# Designing a minibinder for a bacterial PBP domain-containing protein

How can a small helical protein grip a surface where oily side chains sit beside charged ones? Covering nonpolar groups releases ordered water, but covering a polar group is costly unless it gains a new partner. That was the problem posed by this site on a bacterial PBP domain-containing protein.

Target sequence: MGGALVVLLSMGRPALAQAREAAVIVNPANPNDSMSFQELVKIFKQEKQTWEDGKKIYLLVQEAGSVERDVVLKTIYRMNNDGLKSLWLGKLFREEIAAFPHTVASNEGMKRFVSQVPTAIGFIDAAMLDATVKALRIDGKLPGEPGYPLKDPE

Starting binder, 63 residues: MSEYKKKAEEALELIKNNEEMKKQFKGSPYEKLFKKYKEGKLTEEDYERAYKIHPNLKKFLKQ

Predicted complex (target, then binder):
């Protein structure tokens, strides 16, 4: 072998800690373009269960183990998965909710449901946004903007 | 017994056998329902109420 060495500069690149961000998505037909973080929390805890026009909010969450669910657990719910399960069970027995939120297994499944259901709200990896769904501003911010609240806390 | 009533009774048995469910159902409407179940006094409305929560209890256990 000739002595030519292809030197890739493999010196340790700075590991940029990049926050994973969850986009909150609604159906494009939903008239809302924004909401406060406080309103988002009420919706995700099912303390608010109807849109302003009186139609029922169809809340979707991702299954346990998704990165986006972990972001939502830390930022919106501020509890671990067992805590969330206990929250739902308590609300169910007190008849504050009729059912646990519907779960989906993937970002693609979430986009499909939200694109097809006018009253749906859910969340996906912000990098997977496309025109089939509408991202909401939260406290006036979209993913990637300074101060956007739904990102992995460091 | 119909699938409807079987699932309703299964829901009540799940509660009986799960400590977190027992903790959470205390003081709720379901506590009286469970007493009626043990006494063989469930009405059709009671069966419907127990049936409605069955899928959520199964979902809770899967996690």
């Amino acid at each position: 072998m000739g002595g030519a060495l292809v030197v890739l500069l493999s010196m340790g690149r700075p590991a940029l800690a990049q926050a994973r961000e969850a986009a909150v998505i609604v159906n494009p037909a939903n008239p809302n373009d924004s909401m406060s973080f406080q309103e988002l929390v009420k919706i995700f805890k099912q303390e608010k269960q109807t849109w302003e026009d009186g139609k029922k909010i169809y809340l979707l969450v991702q299954e346990a183990g998704s990165v986006e669910r972990d972001v939502v657990l830390k930022t919106i719910y501020r509890m671990n998965n067992d805590g969330l399960k206990s929250l739902w069970l308590g609300k169910l027995f007190r008849e504050e909710i009729a059912a646990f939120p519907h779960t989906v297994a993937s970002n693609e499944g979430m986009k499909r449901f939200v694109s097809q259901v006018p009253t749906a709200i859910g969340f996906i990896d912000a990098a997977m946004l496309d025109a089939t769904v509408k991202a909401l501003r939260i406290d006036g911010k979209l993913p990637g903007e300074p101060g956007y609240p739904l990102k992995d806390p460091e | 017994m119909s699938e409807y009533k079987k699932k309703a009774e299964e829901a009540l048995e799940l509660i009986k056998n799960n400590e977190e469910m027992k903790k959470q159902f205390k003081g709720s409407p379901y506590e009286k329902l469970f007493k009626k179940y043990k006494e063989g006094k469930l009405t059709e409305e009671d069966y419907e109420r127990a049936y409605k929560i069955h899928p959520n209890l199964k979902k809770f256990l899967k996690q």

All structures and binding outcomes here were predicted by computer, and none was measured.

The site comprised a target helix bearing K85, S86, L89, G90, L92 and F93, followed by a loop bearing E95, A99, F100 and P101. Each candidate carried one binder mutation and was compared with the parent sequence, the best design up to that point.

## Q24→F

With Q24→F, the predicted association was disfavored relative to the parent sequence. In the binder's second helix, Q24 lay against target L89, G90 and F93. Phenylalanine kept those contacts and reached target S86, but binder K59 lost its hydrogen bond to the backbone of target P101. The ring may have been too bulky to settle here without disturbing the fit elsewhere.

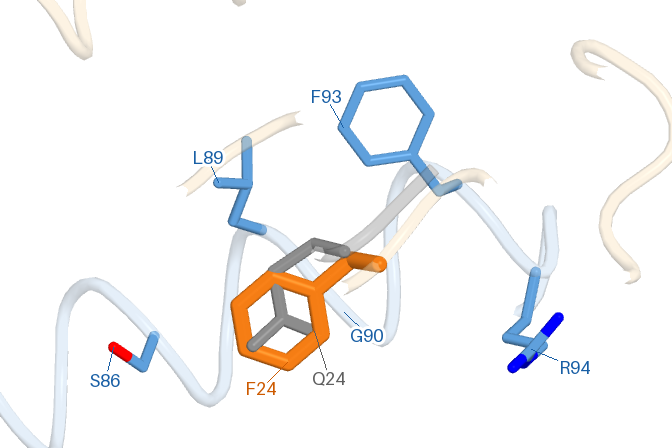
Q24→F near target S86, L89, G90 and F93, with the old side chain gray, the new one orange and target residues blue. In every panel, a dashed line is a polar contact in that particular model; the description keeps to bonds found in a majority of the models.

## L57→F

L57→F probably brought a large loss in affinity, according to the prediction. L57, in the binder's fourth helix, touched target F93. Phenylalanine also reached target L89, and binder P29 met target E95. Extra contact did not help, perhaps because the rigid ring fitted poorly into a space suited to leucine.

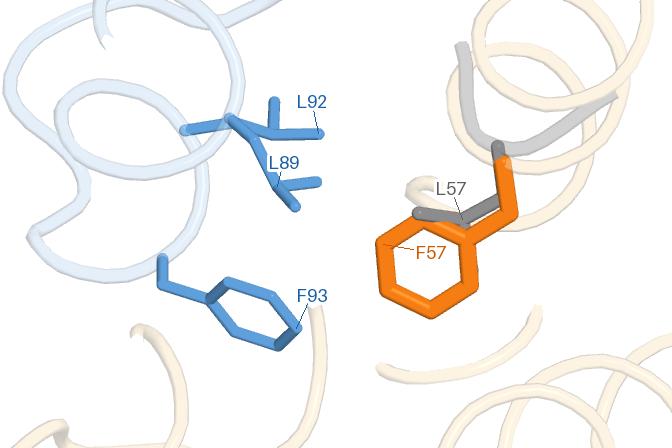
L57→F near target L89, L92 and F93.

## Q24→V

For Q24→V, modelled binding suffered badly. Valine touched the same target residues as glutamine, L89, G90 and F93, so the contacts did not explain the drop. Since both nonpolar replacements fared poorly, glutamine's flexibility and polar tip may have mattered.

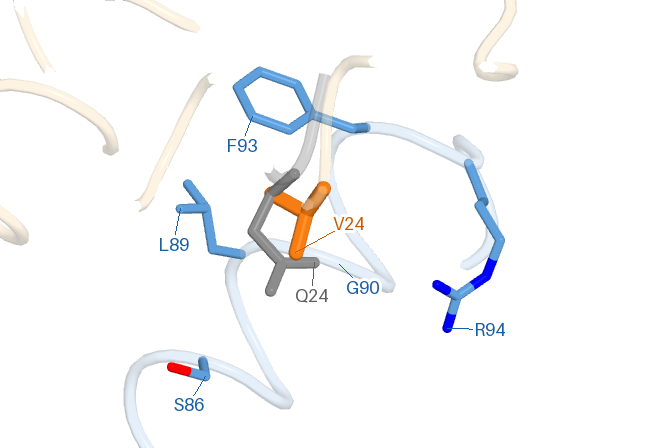
Q24→V near target L89, G90 and F93.

## F25→Q

The computed verdict on F25→Q was a gain. Both side chains, projecting from the binder's second helix, rested against target F93, leaving no new contact to account for it. Possibly the slimmer glutamine fitted more easily among the binder residues surrounding that ring. This candidate became the parent sequence.

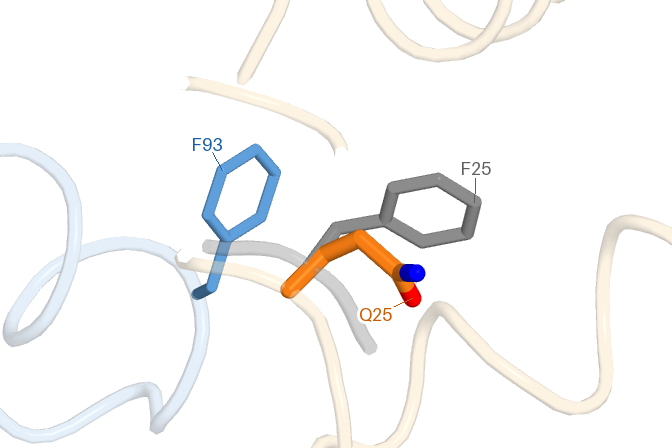
F25→Q beside target F93.

## M21→G

The M21→G candidate's affinity was estimated to be far lower than the parent's. M21, also in the second helix, had covered target L89 and F93, whereas the mutant could not be placed reliably on the target. Glycine has no side chain and favors helices poorly, so it probably cost both hydrophobic packing and local structure.

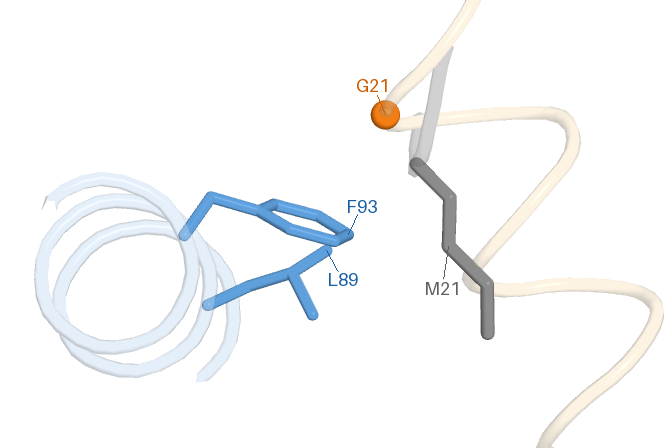
M21→G overlaid on the parent's pose, with target L89 and F93.

## F60→L

For the binder carrying F60→L, the modelled association was less favorable than the parent's. F60, in the fourth helix, lay against target K85, L89 and F100, and its backbone hydrogen-bonded to K85. Leucine retained the packing partners but lost that bond, and binder Q63 no longer packed against K85. The broader ring may have held this end of the binder in position.

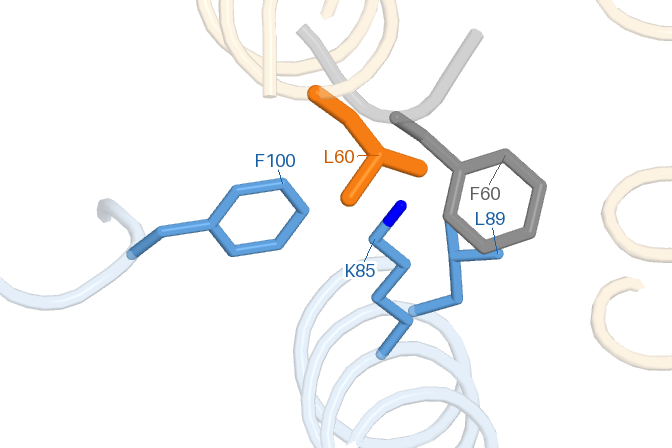
F60→L among target K85, L89 and F100.

## N56→S

The prediction for N56→S pointed to a gain in affinity. From the binder's fourth helix, N56 touched target L92, A99 and F100 and hydrogen-bonded to the F100 backbone. Serine gave up A99 but kept the rest. A smaller polar group may have satisfied the same backbone partner with less crowding. The new parent sequence carried F25→Q + N56→S.

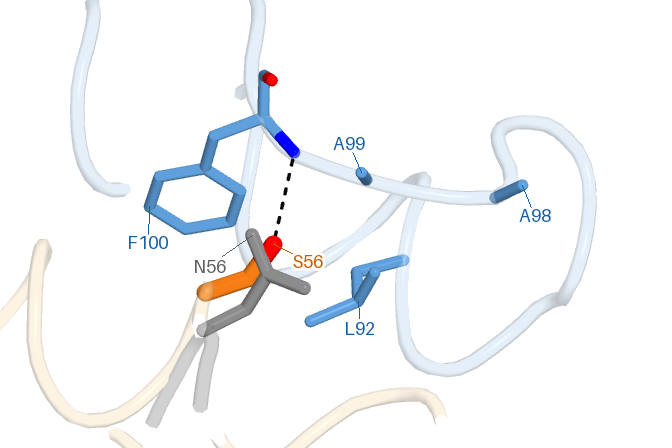
N56→S near target L92, A99 and F100.

## K59→E

With K59→E, predicted binding fell sharply. K59, in the binder's fourth helix, had rested on target F100 and hydrogen-bonded to the P101 backbone. The mutant had no dependable bound arrangement. Glutamate cannot donate a hydrogen bond to a backbone carbonyl, and its charge may have been repelled by nearby target E63.

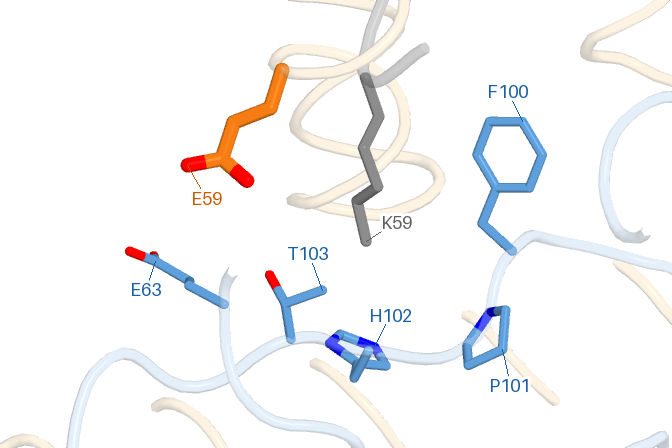
K59→E near target E63, F100, P101 and H102.

## R49→M

For R49→M, the computed verdict was a large loss. R49, in the binder's fourth helix, formed a salt bridge with target E95. Methionine offered length without charge, and no convincing complex emerged. The ion pair therefore seemed an important anchor.

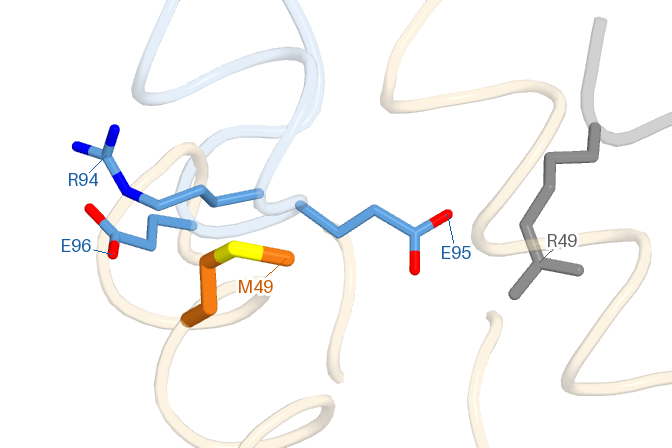
R49→M overlaid on the parent's pose, with target R94, E95 and E96.

## Y30→F

Affinity after Y30→F was estimated to lie well below the parent's. Y30, in the binder's third helix, touched target F93 and E95, and in this parent it also hydrogen-bonded to E95. Phenylalanine kept only F93. The binder shifted, and its F60 backbone lost the bond to target K85. Because only a hydroxyl was removed, that group probably helped set the binder's orientation.

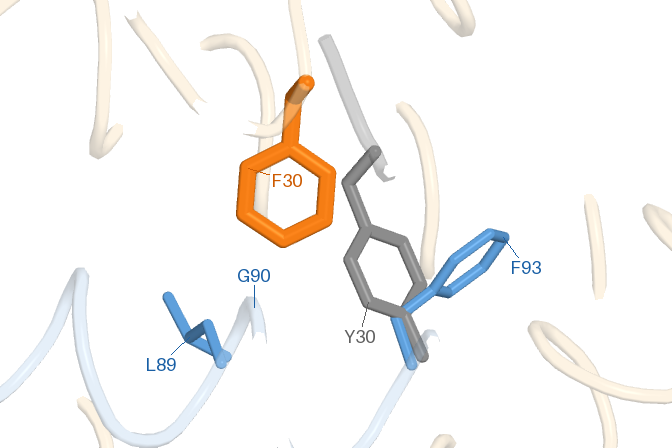
Y30→F near target L89, G90 and F93, with the parent overlaid on the candidate's pose.

## L12→R

L12→R left the predicted association strongly disfavored. L12, in the binder's first helix, made no consistent target contact, yet the mutant lacked a reliable binding position. Interface contacts could not explain this. Leucine may have supported the binder's own core, where a charge would be disruptive.

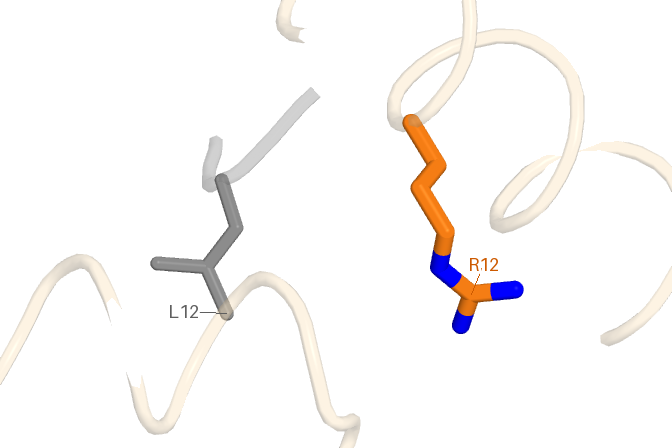
L12→R overlaid on the parent's pose, with no target residue close enough to draw.

## Y30→V

The model suggested a large loss in affinity for Y30→V. Where tyrosine had reached target F93 and E95, valine made no persistent contact. The binder moved, binder I53 left target F93, and the backbone bond from binder F60 to target K85 disappeared. Valine apparently lacked the reach as well as the hydroxyl.

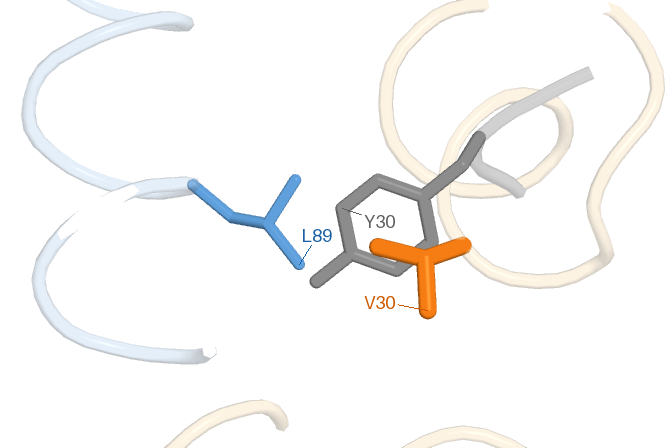
Y30→V near target L89, with the parent overlaid on the candidate's pose.

## S28→I

In the case of S28→I, modelled binding suffered greatly. S28 sat in the loop between the binder's second and third helices, against target F93. With isoleucine, the complex became uncertain. A branched side chain may have crowded the ring or distorted the loop, despite having a hydrophobic neighbor.

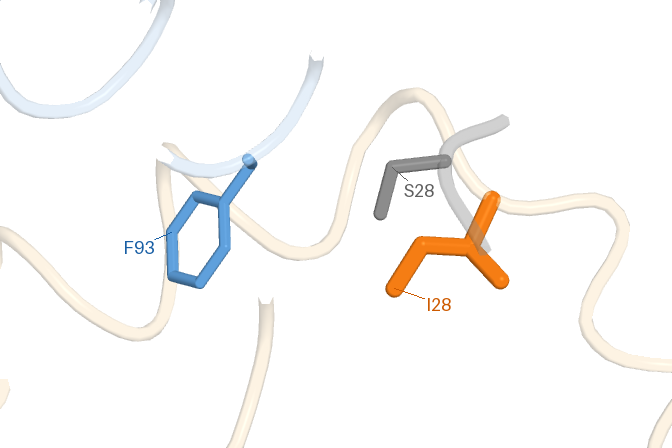
S28→I overlaid on the parent's pose, beside target F93.

## L57→I

The predicted verdict on L57→I was a loss, though not a severe one. Isoleucine still touched target F93, while binder Q24 gained a hydrogen bond to the target S86 backbone and binder P29 met target E95. As with phenylalanine here, added contacts did not account for the result. Leucine's particular shape seemed to matter, since even its isomer fell short.

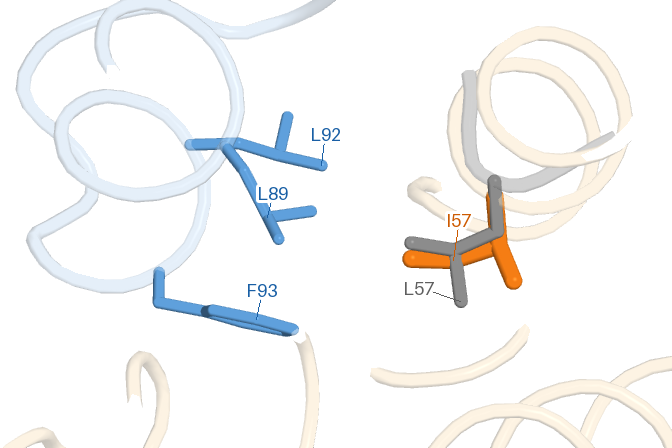
L57→I near target L89, L92 and F93.

## F60→E

The F60→E candidate was estimated to bind much more weakly than the parent. Phenylalanine's contacts with target K85, L89 and F100 gave way to an unresolved binding position. Although glutamate could in principle pair with K85, it would also put a charge against L89 and F100. Leucine's milder loss was consistent with a preference for nonpolar bulk.

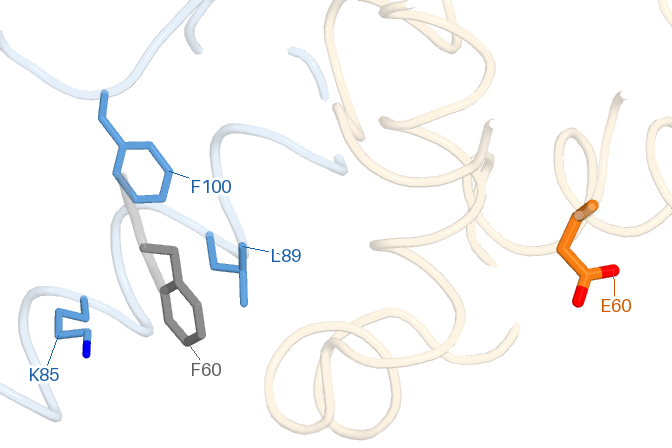
F60→E overlaid on the parent's pose, with target K85, L89 and F100.

## Y30→I

With Y30→I, the computed association was far less favorable than the parent's. No trustworthy arrangement replaced tyrosine's contacts with target F93 and E95. Isoleucine is larger than valine but equally unable to hydrogen-bond to E95, suggesting again that hydrophobicity alone was insufficient.

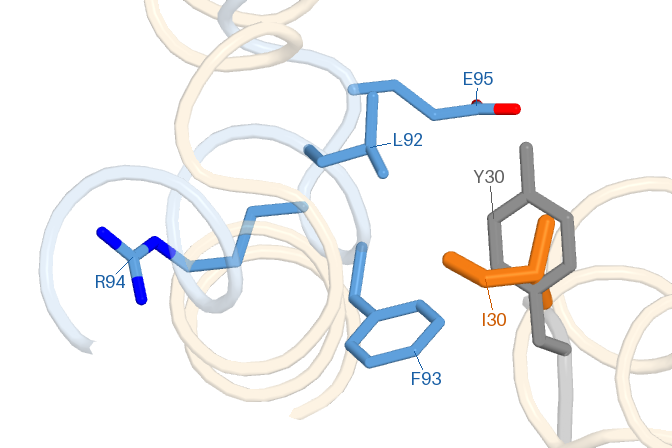
Y30→I overlaid on the parent's pose, with target L92, F93 and E95.

## K59→D

K59→D was predicted to cost a great deal of affinity. Lysine had engaged target F100 and the P101 backbone, whereas the aspartate mutant could not be positioned with confidence. Both acids thus fared poorly here, although these candidates could not separate the harm of negative charge from the loss of lysine's reach and hydrogen bond.

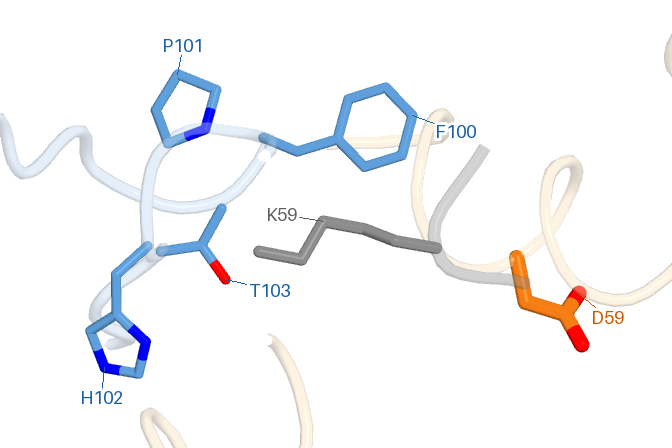
K59→D near target F100, P101, H102 and T103.

## Y30→R

For Y30→R, expected binding dropped steeply. Arginine might in principle have paired with target E95, but it yielded no well-defined complex. Taken together, the mutations at this position suggested a need for both of tyrosine's features: a ring against target F93 and a hydroxyl placed to meet E95.

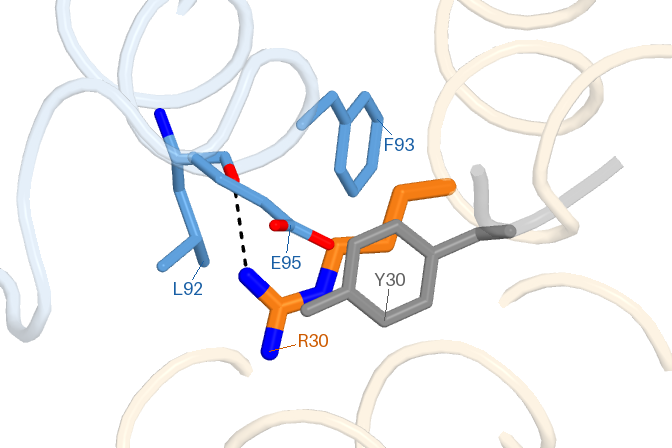
Y30→R near target L92, F93 and E95.

## The resulting design and the target's preferences

The best design carried F25→Q + N56→S. Its predicted binding was far better than that of the starting binder, and its interface was modelled with confidence.

Final sequence: MSEYKKKAEEALELIKNNEEMKKQQKGSPYEKLFKKYKEGKLTEEDYERAYKIHPSLKKFLKQ

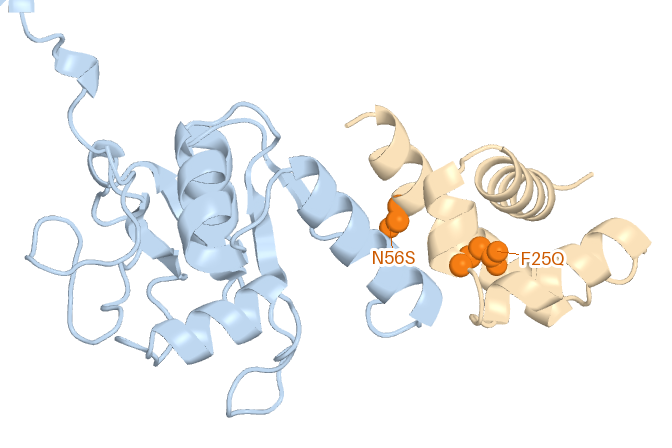
The whole final complex, with the target pale blue, the binder pale orange and the side chains of F25→Q + N56→S as orange spheres.

The predictions favored a close fit around target F93, which was surrounded by binder I15, M21, Q24, Q25, S28, Y30, I53 and L57. Among the options tried, this meant methionine at binder position 21, leucine at 57, glutamine at 24 and 25, and a small serine at 28. Binder F60 supplied the preferred aromatic cover for target K85, L89 and F100.

Around these nonpolar contacts, the predictions favored well-placed polar partners: binder R49 and Y30 for target E95, binder S56 for the target F100 backbone, and binder K59 for the target P101 backbone. They argued against acids at binder positions 59 and 60, glycine at 21, arginine at 12, and removal of either partner of target E95. They also discouraged adding hydrophobic bulk simply because target F93 was nearby.